# A nanobody against a Luteimonas histidine kinase domain protein

The surface covered by this nanobody (VHH) is largely helical, a strip of aliphatic side chains bordered by polar and charged ones. It belongs to a signal transduction histidine kinase dimerisation/phosphoacceptor domain-containing protein from an unclassified Luteimonas.

Target sequence: MPPTPPLPPDVETRQAAWLHDLRNAANSVGIALEAVGLLLQHDDPAGAARNLARAQQDCERILQLVRAPARGDGLD

Starting nanobody: QVQLVETGGGLVQAGGSLRLSCAASGNTSSISLMGWFRQAPGKQRELVAAINSLGSTLYADSVKGRFTISRDNTKGSVYLQMNSLKPEDTAVYYCAAWVRVGPSEYKDYWGRGTQVTVSS

Backbone model:
């Protein structure tokens, strides 16, 4: 059975960085939304609004990353 | 159903460090979010840092870069490493846990708090 050829090293590095950035943005959305819920329960709507804005920014980051999977900027 | 006990508070000089610990007991597997709130005299209680069951972290802007929240998954303990402390960080620090108890219903549990005093 012939060995599977490895990916070029620079492609592997860009894929790992892209996945890291995507995972971080998604995780940040998740915890920011959990914080919104907690802060609303504690009558801190200003804090909830700040975390909602953070979640929105991270969602925009995710959209940028999925359009340009190599490095999030669309470069080859 | 969940009990939280804070330790590690105290008096420290500005620029110094402290590490707060929060030991959780009871039905800890149901905790989806844990974190630290603080309340200074005459101020509203504010969220300082949080960590969820996936290990994601969140910080208030005023402490970002200076404080680090972490979790010991084995013990269910949560820690707050506080570096480069300022007099503005003086407050009672409360550990909190957030438990999902229904589709749109969450219950929170609070520790008794630990005093952190930062002298100039």
């Amino acid at each position: 059975m012939p060995p599977t050829p490895p990916l070029p090293p620079d492609v592997e590095t860009r894929q790992a960085a892209w996945l890291h950035d995507l995972r971080n943005a998604a995780n940040s959305v998740g915890i920011a939304l959990e914080a919104v819920g907690l802060l609303l329960q504690h009558d801190d709507p200003a804090g909830a609004a700040r975390n909602l804005a953070r979640a929105q920014q991270d969602c925009e980051r995710i959209l940028q990353l999925v359009r340009a999977p190599a490095r999030g900027d669309g470069l080859d | 159903q969940v009990q939280l006990v804070e330790t590690g508070g105290g008096l420290v000089q500005a620029g110094g460090s402290l590490r707060l610990s929060c030991a959780a007991s009871g039905n800890t597997s149901s905790i989806s979010l844990m974190g630290w709130f603080r309340q200074a005299p005459g101020k509203q209680r504010e969220l300082v840092a949080a960590i969820n069951s996936l290990g994601s972290t969140l910080y208030a802007d005023s402490v970002k870069g200076r404080f680090t929240i972490s979790r010991d998954n084995t013990k269910g303990s949560v820690y707050l490493q506080m570096n480069s402390l300022k007099p503005e960080d003086t407050a009672v620090y409360y550990c909190a846990a957030w438990v999902r108890v229904g589709p749109s219903e969450y219950k929170d549990y609070w520790g008794r708090g630990t005093q952190v005093t930062v002298s100039s």

Every structure and outcome described here is predicted by computation, and none is measured. Residues are numbered sequentially along each chain, not by an antibody scheme.

In the starting design, which is the initial running best, the binder's Leu33, Phe37, Leu47, Leu58 and Trp98 cover a strip that includes target Ile31, Ala32, Leu38 and Leu39. Binder Asn52 hydrogen-bonds to target Glu34, and binder Asp108 to target His42.

## The Ile31 and His42 ends of the target strip

Trial 1 swaps leucine 58 to phenylalanine in CDR2 and tyrosine 106 to histidine in CDR3, and the design ranks far worse. Binder Leu58 rests against target Ile31, Ala32 and Arg54, while Tyr106 only grazes target Gln41. The variant cannot be placed reliably on the target, so there are no new contacts to explain the result.

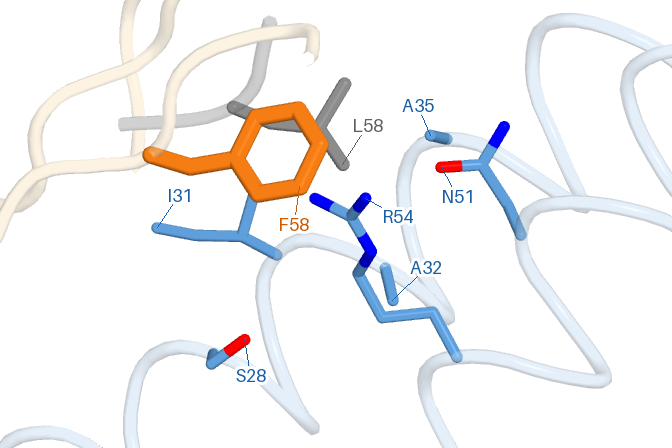
Leucine 58 to phenylalanine, with the old side chain in gray, the new one in orange and target residues, including Ile31, Ala32 and Arg54, in blue. In every panel, a dashed line is a polar contact in that particular model; the discussion ignores those that don't recur across predictions.

Trial 2 changes proline 103 to glutamate and aspartate 108 to serine, both in CDR3. Predicted affinity increases greatly, and this becomes the running best. Position 103 has no stable contact in either form. Asp108 hydrogen-bonds to target His42, whereas Ser108 lies against target Leu38 and makes a backbone hydrogen bond to Gln41. A small, neutral residue plausibly sits more easily beside a leucine than does a carboxylate, which is costly to strip of water.

The interface also shifts elsewhere, so the gain cannot be assigned to one contact or swap. Binder Ser32 gains a hydrogen bond to target Glu34, and binder Gln44 meets and bonds to target Arg50. Binder Leu47 leaves target Leu39, Ser56 leaves target Ile31, and Asn52 loses its bond to target Glu34.

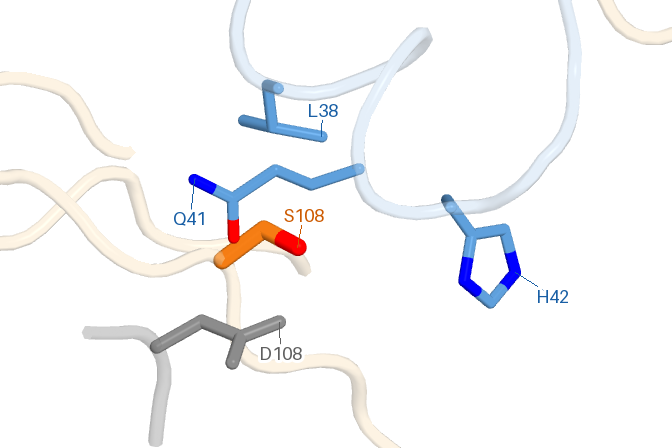
Aspartate 108 to serine, beside target Leu38, Gln41 and His42.

With leucine 33 to tyrosine in CDR1 and alanine 97 to aspartate in CDR3, trial 3 gives a poorer predicted binder. Tyr33 keeps the leucine's contacts with target Ile31 and Glu34, while Asp97 loses the alanine's faint touch on target Leu38. New hydrogen bonds form elsewhere, but binder Ser32 loses its bond to target Glu34, Arg45 its salt bridge to target Asp44, and Ala96 its contact with target Leu38. The larger ring or the added charge may unsettle neighbouring residues.

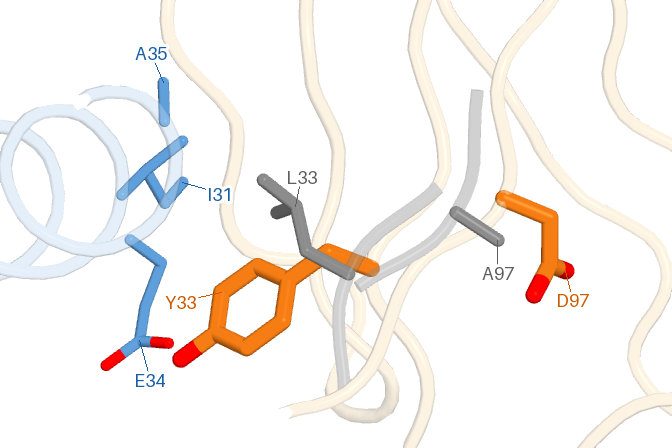
Leucine 33 to tyrosine and alanine 97 to aspartate, with target Ile31, Glu34 and Ala35.

Trial 4 makes two CDR2 swaps, serine 56 to proline and leucine 58 to phenylalanine, and the ranking is essentially unchanged, so neither is kept. Pro56 still touches target Asn27 but has no hydroxyl to bond with it. Phe58 retains target Ile31 and Arg54 and gives up Ser28 and Ala32. Binder Asn52 regains its bond to target Glu34, while Trp110 loses one to target His42. Phenylalanine is thus tolerated at 58 in this setting, which cautions against blaming it alone for trial 1.

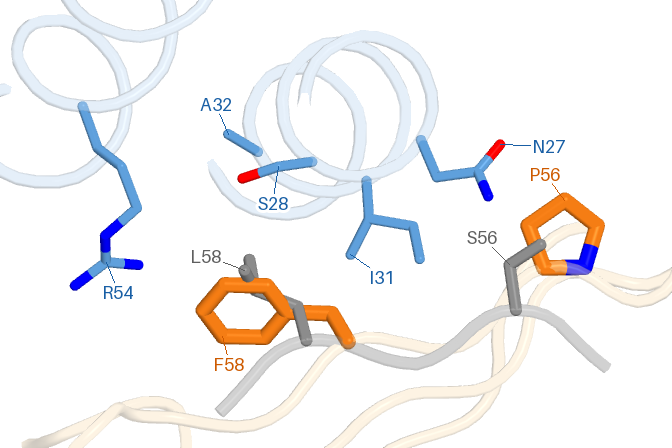
Leucine 58 to phenylalanine and serine 56 to proline, with target Asn27, Ser28, Ile31, Ala32 and Arg54.

## Around target Glu34 and Ile31

In trial 5, serine 30 to glycine in CDR1 accompanies tryptophan 98 to arginine in CDR3. The modelled interface improves, and both swaps join the running best. Neither residue at 30 holds a contact. Trp98 spreads over target Glu34, Gly37, Leu38 and Gln41; Arg98 covers only Glu34 and Leu38, but forms a salt bridge with the glutamate. Arginine seems suited to this boundary, offering an aliphatic stem to the leucine and a positive tip to the acid. Binder Tyr59 also gains a backbone hydrogen bond to target Arg54, and Ser108 a further bond to target Gln41. A contribution from the glycine cannot be excluded.

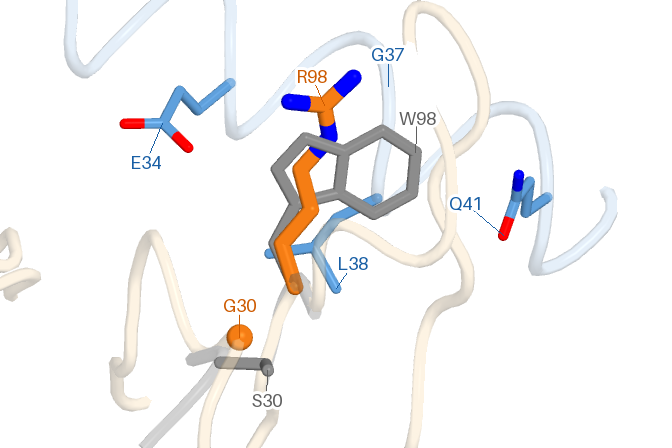
Tryptophan 98 to arginine and serine 30 to glycine, with target Glu34, Gly37, Leu38 and Gln41.

Trial 6 swaps asparagine 52 to threonine and tyrosine 59 to leucine in CDR2, and predicted affinity decreases. Thr52 touches target Ile31 as the asparagine does. Position 59 loses its backbone bond to target Arg54, and neighbouring Leu58 comes away from target Ala32. Since leucine offers the same backbone groups as tyrosine, these losses suggest a small displacement of the segment.

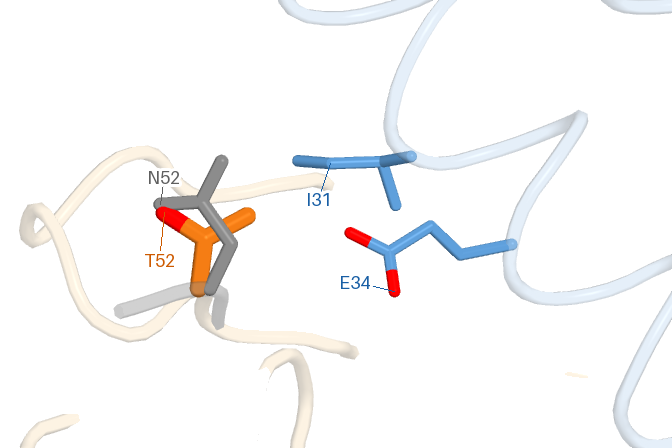
Asparagine 52 to threonine, beside target Ile31 and Glu34.

Leucine 33 to isoleucine and alanine 96 to leucine make up trial 7, in which the modelled interface deteriorates sharply. Ile33 keeps target Ile31 but loses Glu34, and Leu96 in CDR3 reaches target His42 as well as Leu38. Although CDR2 gains contacts, binder Ser32 loses its bond to target Glu34 and Gln44 parts from target Arg50. Branching near the backbone at 33, or added bulk at 96, may change how the nanobody sits on the helix.

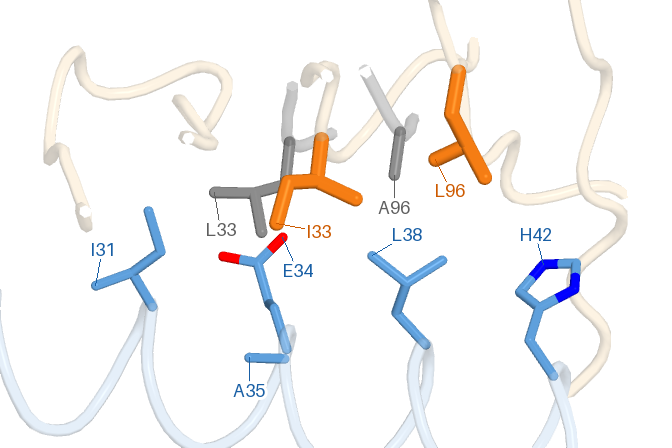
Leucine 33 to isoleucine and alanine 96 to leucine, with target Ile31, Glu34, Leu38 and His42.

Trial 8, serine 32 to arginine in CDR1 with leucine 58 to isoleucine, ranks far worse. Arg32 replaces the serine's hydrogen bond to target Glu34 with a salt bridge, and Ile58 keeps the leucine's contacts except target Ala32. Binder Arg98 already pairs with that glutamate, so another long, positive side chain may bring more crowding than attraction. The altered shape at 58 could also contribute.

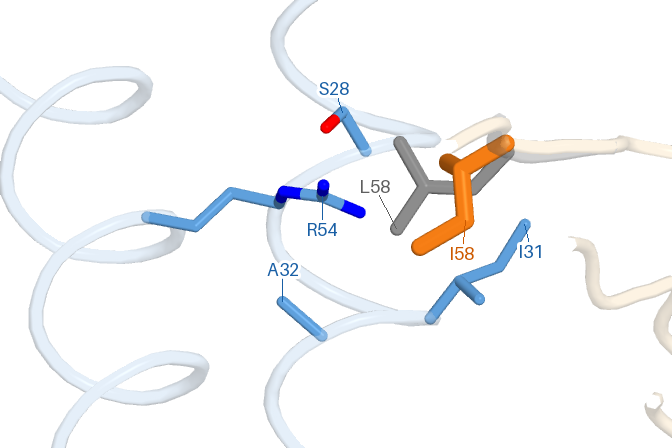
Leucine 58 to isoleucine, against target Ser28, Ile31, Ala32 and Arg54.

## Along the target helix from Ser28 to Gln41

Trial 9 changes leucine 58 to asparagine and serine 108 to alanine, producing a much poorer predicted binder. Asn58 hydrogen-bonds to target Ser28 and still meets Ile31, but leaves Ala32 and Arg54. Ala108 retains target Leu38 and the backbone bond to Gln41, while the serine's additional bond to Gln41 disappears. The new polar contact at 58 apparently does not repay the combined loss of nonpolar packing there and the hydroxyl at 108.

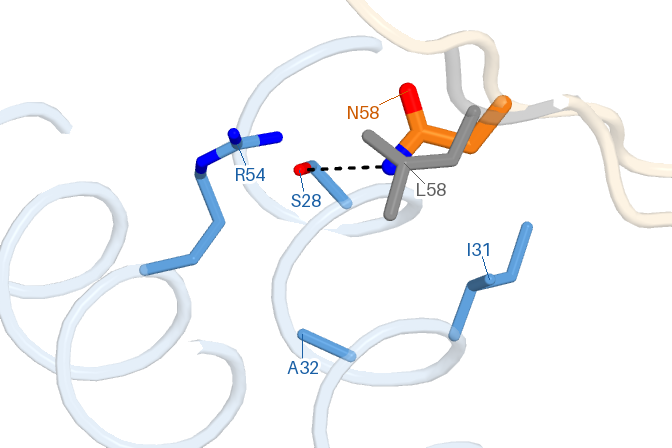
Leucine 58 to asparagine, against target Ser28, Ile31, Ala32 and Arg54.

Serine 32 to phenylalanine and leucine 33 to tyrosine come together in trial 10, and predicted affinity decreases steeply. Phe32 lies against target Glu34 but cannot supply the serine's hydrogen bond. Tyr33 adds target Leu38 to the leucine's contacts, while binder Asn52 loses target Ile31. Covering a carboxylate with a nonpolar ring is a likely cost, and adjacent aromatics may be too bulky here.

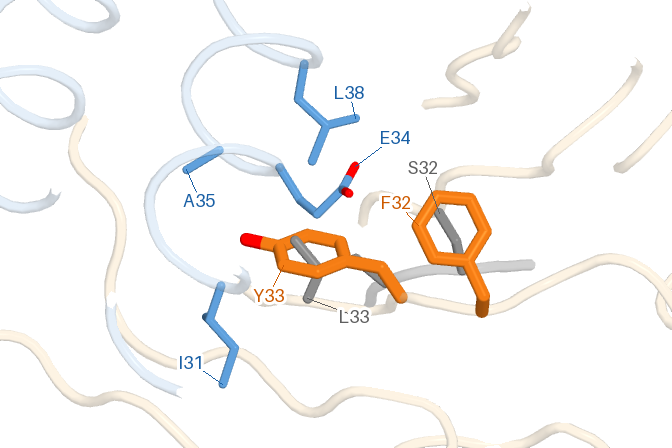
Leucine 33 to tyrosine and serine 32 to phenylalanine, with target Ile31, Glu34, Ala35 and Leu38.

Trial 11 pairs serine 32 to aspartate with tyrosine 106 to phenylalanine and ranks far worse. Asp32 puts a negative charge close to target Glu34 where the serine offers a hydrogen bond, and binder Asn52 again leaves target Ile31. Phe106 preserves the backbone bond to target Gln41, making repulsion between the acids the more likely explanation.

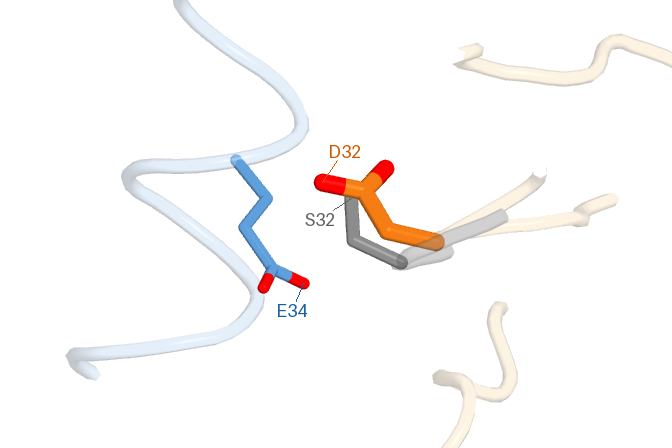
Serine 32 to aspartate, beside target Glu34.

In trial 12, the swaps are leucine 33 to valine and serine 108 to glutamine, and the modelled interface deteriorates greatly. The shorter Val33 touches target Glu34 and Leu38 but misses Ile31. Gln108 bonds to the backbone of target Leu38 and touches Gln41 without the serine's hydrogen bonds to it. The binder framework gains packing on target Leu39 and His42, yet Ser32 and Gln44 lose their bonds to target Glu34 and Arg50, respectively. As in trial 7, the pattern suggests a shifted fit.

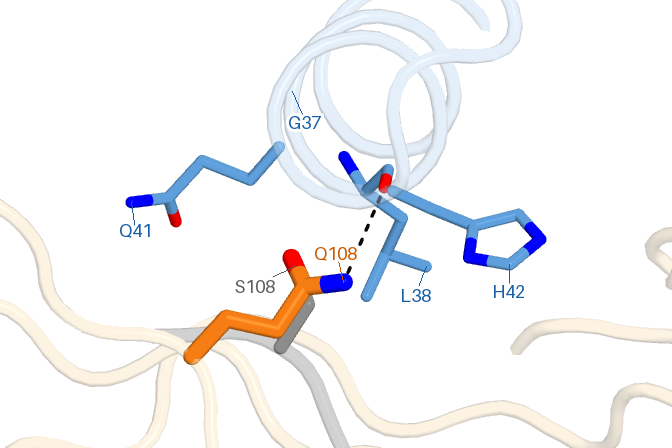
Serine 108 to glutamine, with target Gly37, Leu38, Gln41 and His42.

Trial 13 swaps leucine 58 to glutamine and serine 108 to leucine, and the result is a far poorer predicted binder. No dependable bound arrangement emerges, so any explanation rests on the old contacts. Glutamine would bring an amide to the nonpolar patch at target Ile31 and Ala32, and leucine would remove the hydroxyl beside target Gln41.

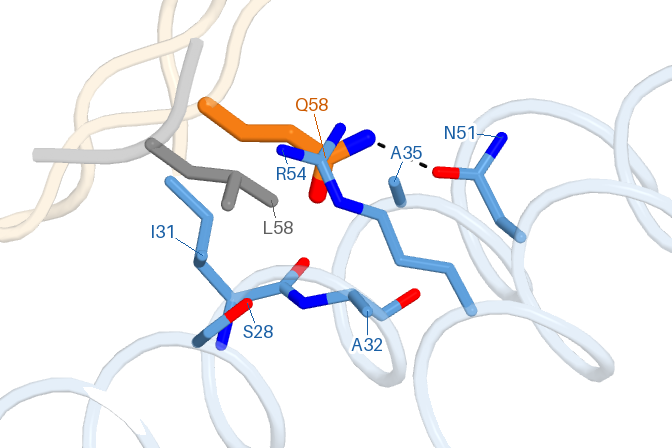
Leucine 58 to glutamine, with target residues including Ser28, Ile31, Ala32 and Arg54.

## CDR3 and the neighbouring binder loops

Trial 14 changes alanine 97 to tyrosine and tyrosine 106 to serine. Predicted affinity holds about level, and the running best stays. Tyr97, like the alanine, only brushes target Leu38, and Ser106 keeps the backbone bond to target Gln41, so neither side chain appears central to the interface. Binder Tyr59 loses its backbone bond to target Arg54, which suggests that the same loss does not by itself explain trial 6.

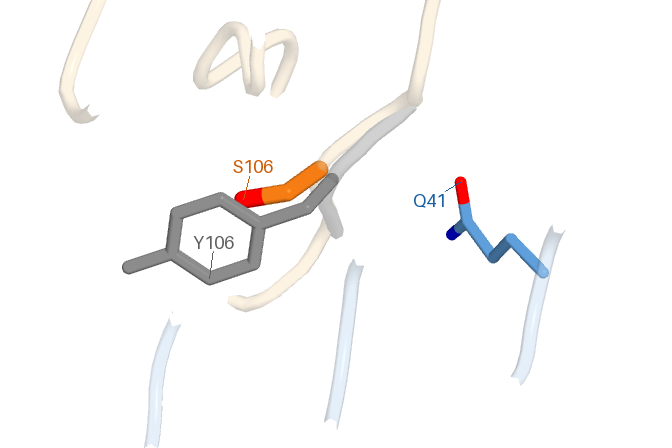
Tyrosine 106 to serine, beside target Gln41.

With leucine 58 to serine and arginine 98 to methionine, trial 15 ranks much worse. Of the leucine's partners on the target, Ser58 reaches only Ile31. Met98 lies against target Gly37 and Leu38 but has no charge to pair with Glu34. Nonpolar coverage and a salt bridge disappear together, and either loss could matter.

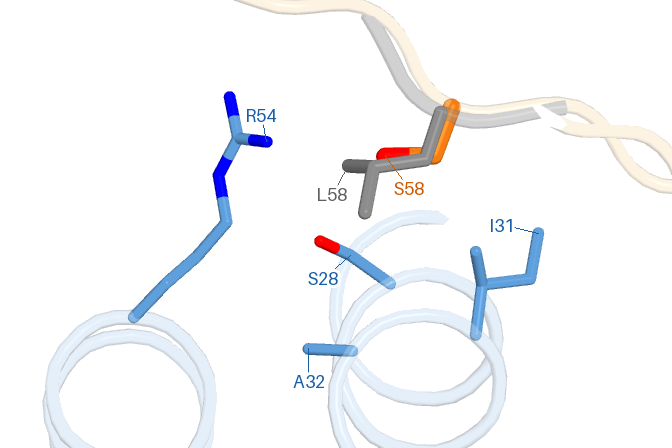
Leucine 58 to serine, with target Ser28, Ile31, Ala32 and Arg54.

Trial 16 swaps serine 32 to lysine and arginine 98 to lysine, and predicted affinity decreases by a wide margin. Lys32 scarcely reaches target Glu34, and Lys98 keeps the packing on target Glu34 and Leu38 without the salt bridge. Positive charge alone seems insufficient; the geometry of the short hydroxyl and the flat guanidinium probably matters too.

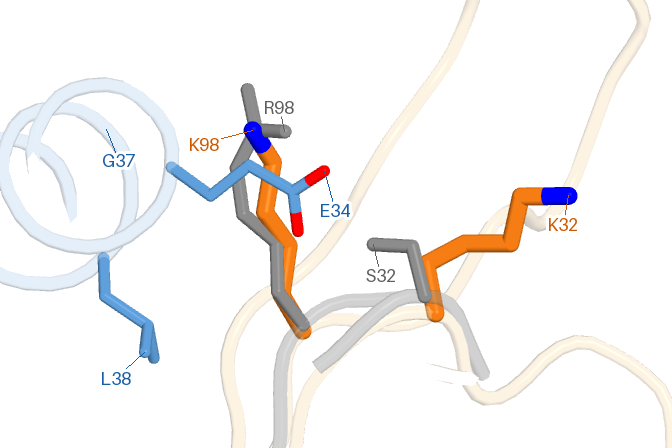
Arginine 98 to lysine and serine 32 to lysine, with target Glu34, Gly37 and Leu38.

Trial 17 combines leucine 33 to isoleucine with alanine 97 to aspartate, and the modelled interface deteriorates severely. Ile33 still meets target Ile31 and Glu34, and Asp97 remains at the fringe of target Leu38. Binder Trp110 loses its bond to target His42, but that also happens without a net penalty in trial 4. The contacts do not explain so large a drop.

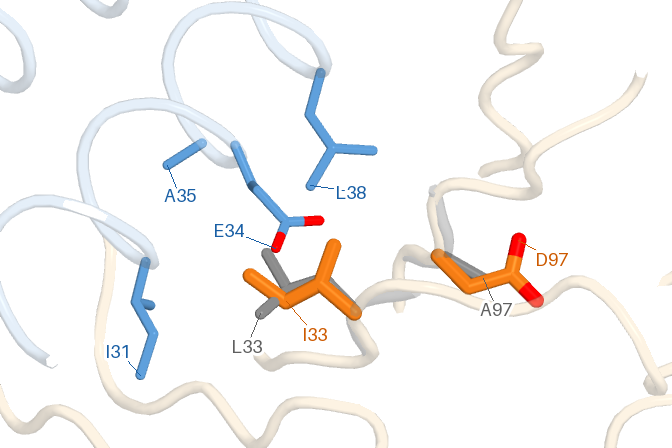
Leucine 33 to isoleucine and alanine 97 to aspartate, with target Ile31, Glu34, Ala35 and Leu38.

## The interface as a whole

The best design overall comes from trial 5 and carries serine 30 to glycine, tryptophan 98 to arginine, proline 103 to glutamate and aspartate 108 to serine. It ranks far better than the start, and its interface is predicted with moderate confidence.

Final nanobody: QVQLVETGGGLVQAGGSLRLSCAASGNTSGISLMGWFRQAPGKQRELVAAINSLGSTLYADSVKGRFTISRDNTKGSVYLQMNSLKPEDTAVYYCAARVRVGESEYKSYWGRGTQVTVSS

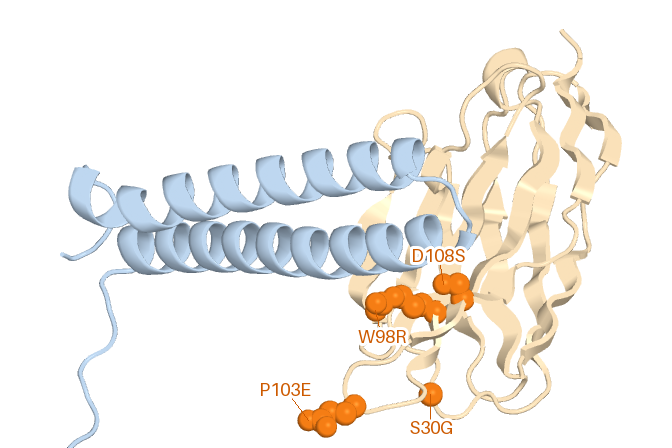
The final complex, with the target in pale blue, the binder in pale orange and side chains that differ from the start as orange spheres.

Because the swaps come in pairs, preferences at single positions are inferences. Over the target's aliphatic strip, the predictions favor nonpolar side chains of matching shape: binder Leu33 on target Ile31, and Leu58 on target Ile31 and Ala32, with phenylalanine tolerated at 58 in one setting. The framework, never varied here, adds Phe37 and Trp110 over target Leu38 and Leu39, and Gln44 and Arg45 at target Arg50.

Along the polar border, they favor serine at binder position 32 and arginine at 98 as partners for target Glu34, and a small, neutral hydrogen-bonding residue, serine, at 108 beside target Leu38 and Gln41. Binder positions 30 and 103 make no stable contact, and 106 bonds through its backbone.

The predictions disfavor designs with polar residues or isoleucine at binder position 58, bulky or charged residues at 32, tyrosine or beta-branched residues at 33, methionine or lysine at 98, or a residue at 108 that lacks the serine's small hydroxyl side chain.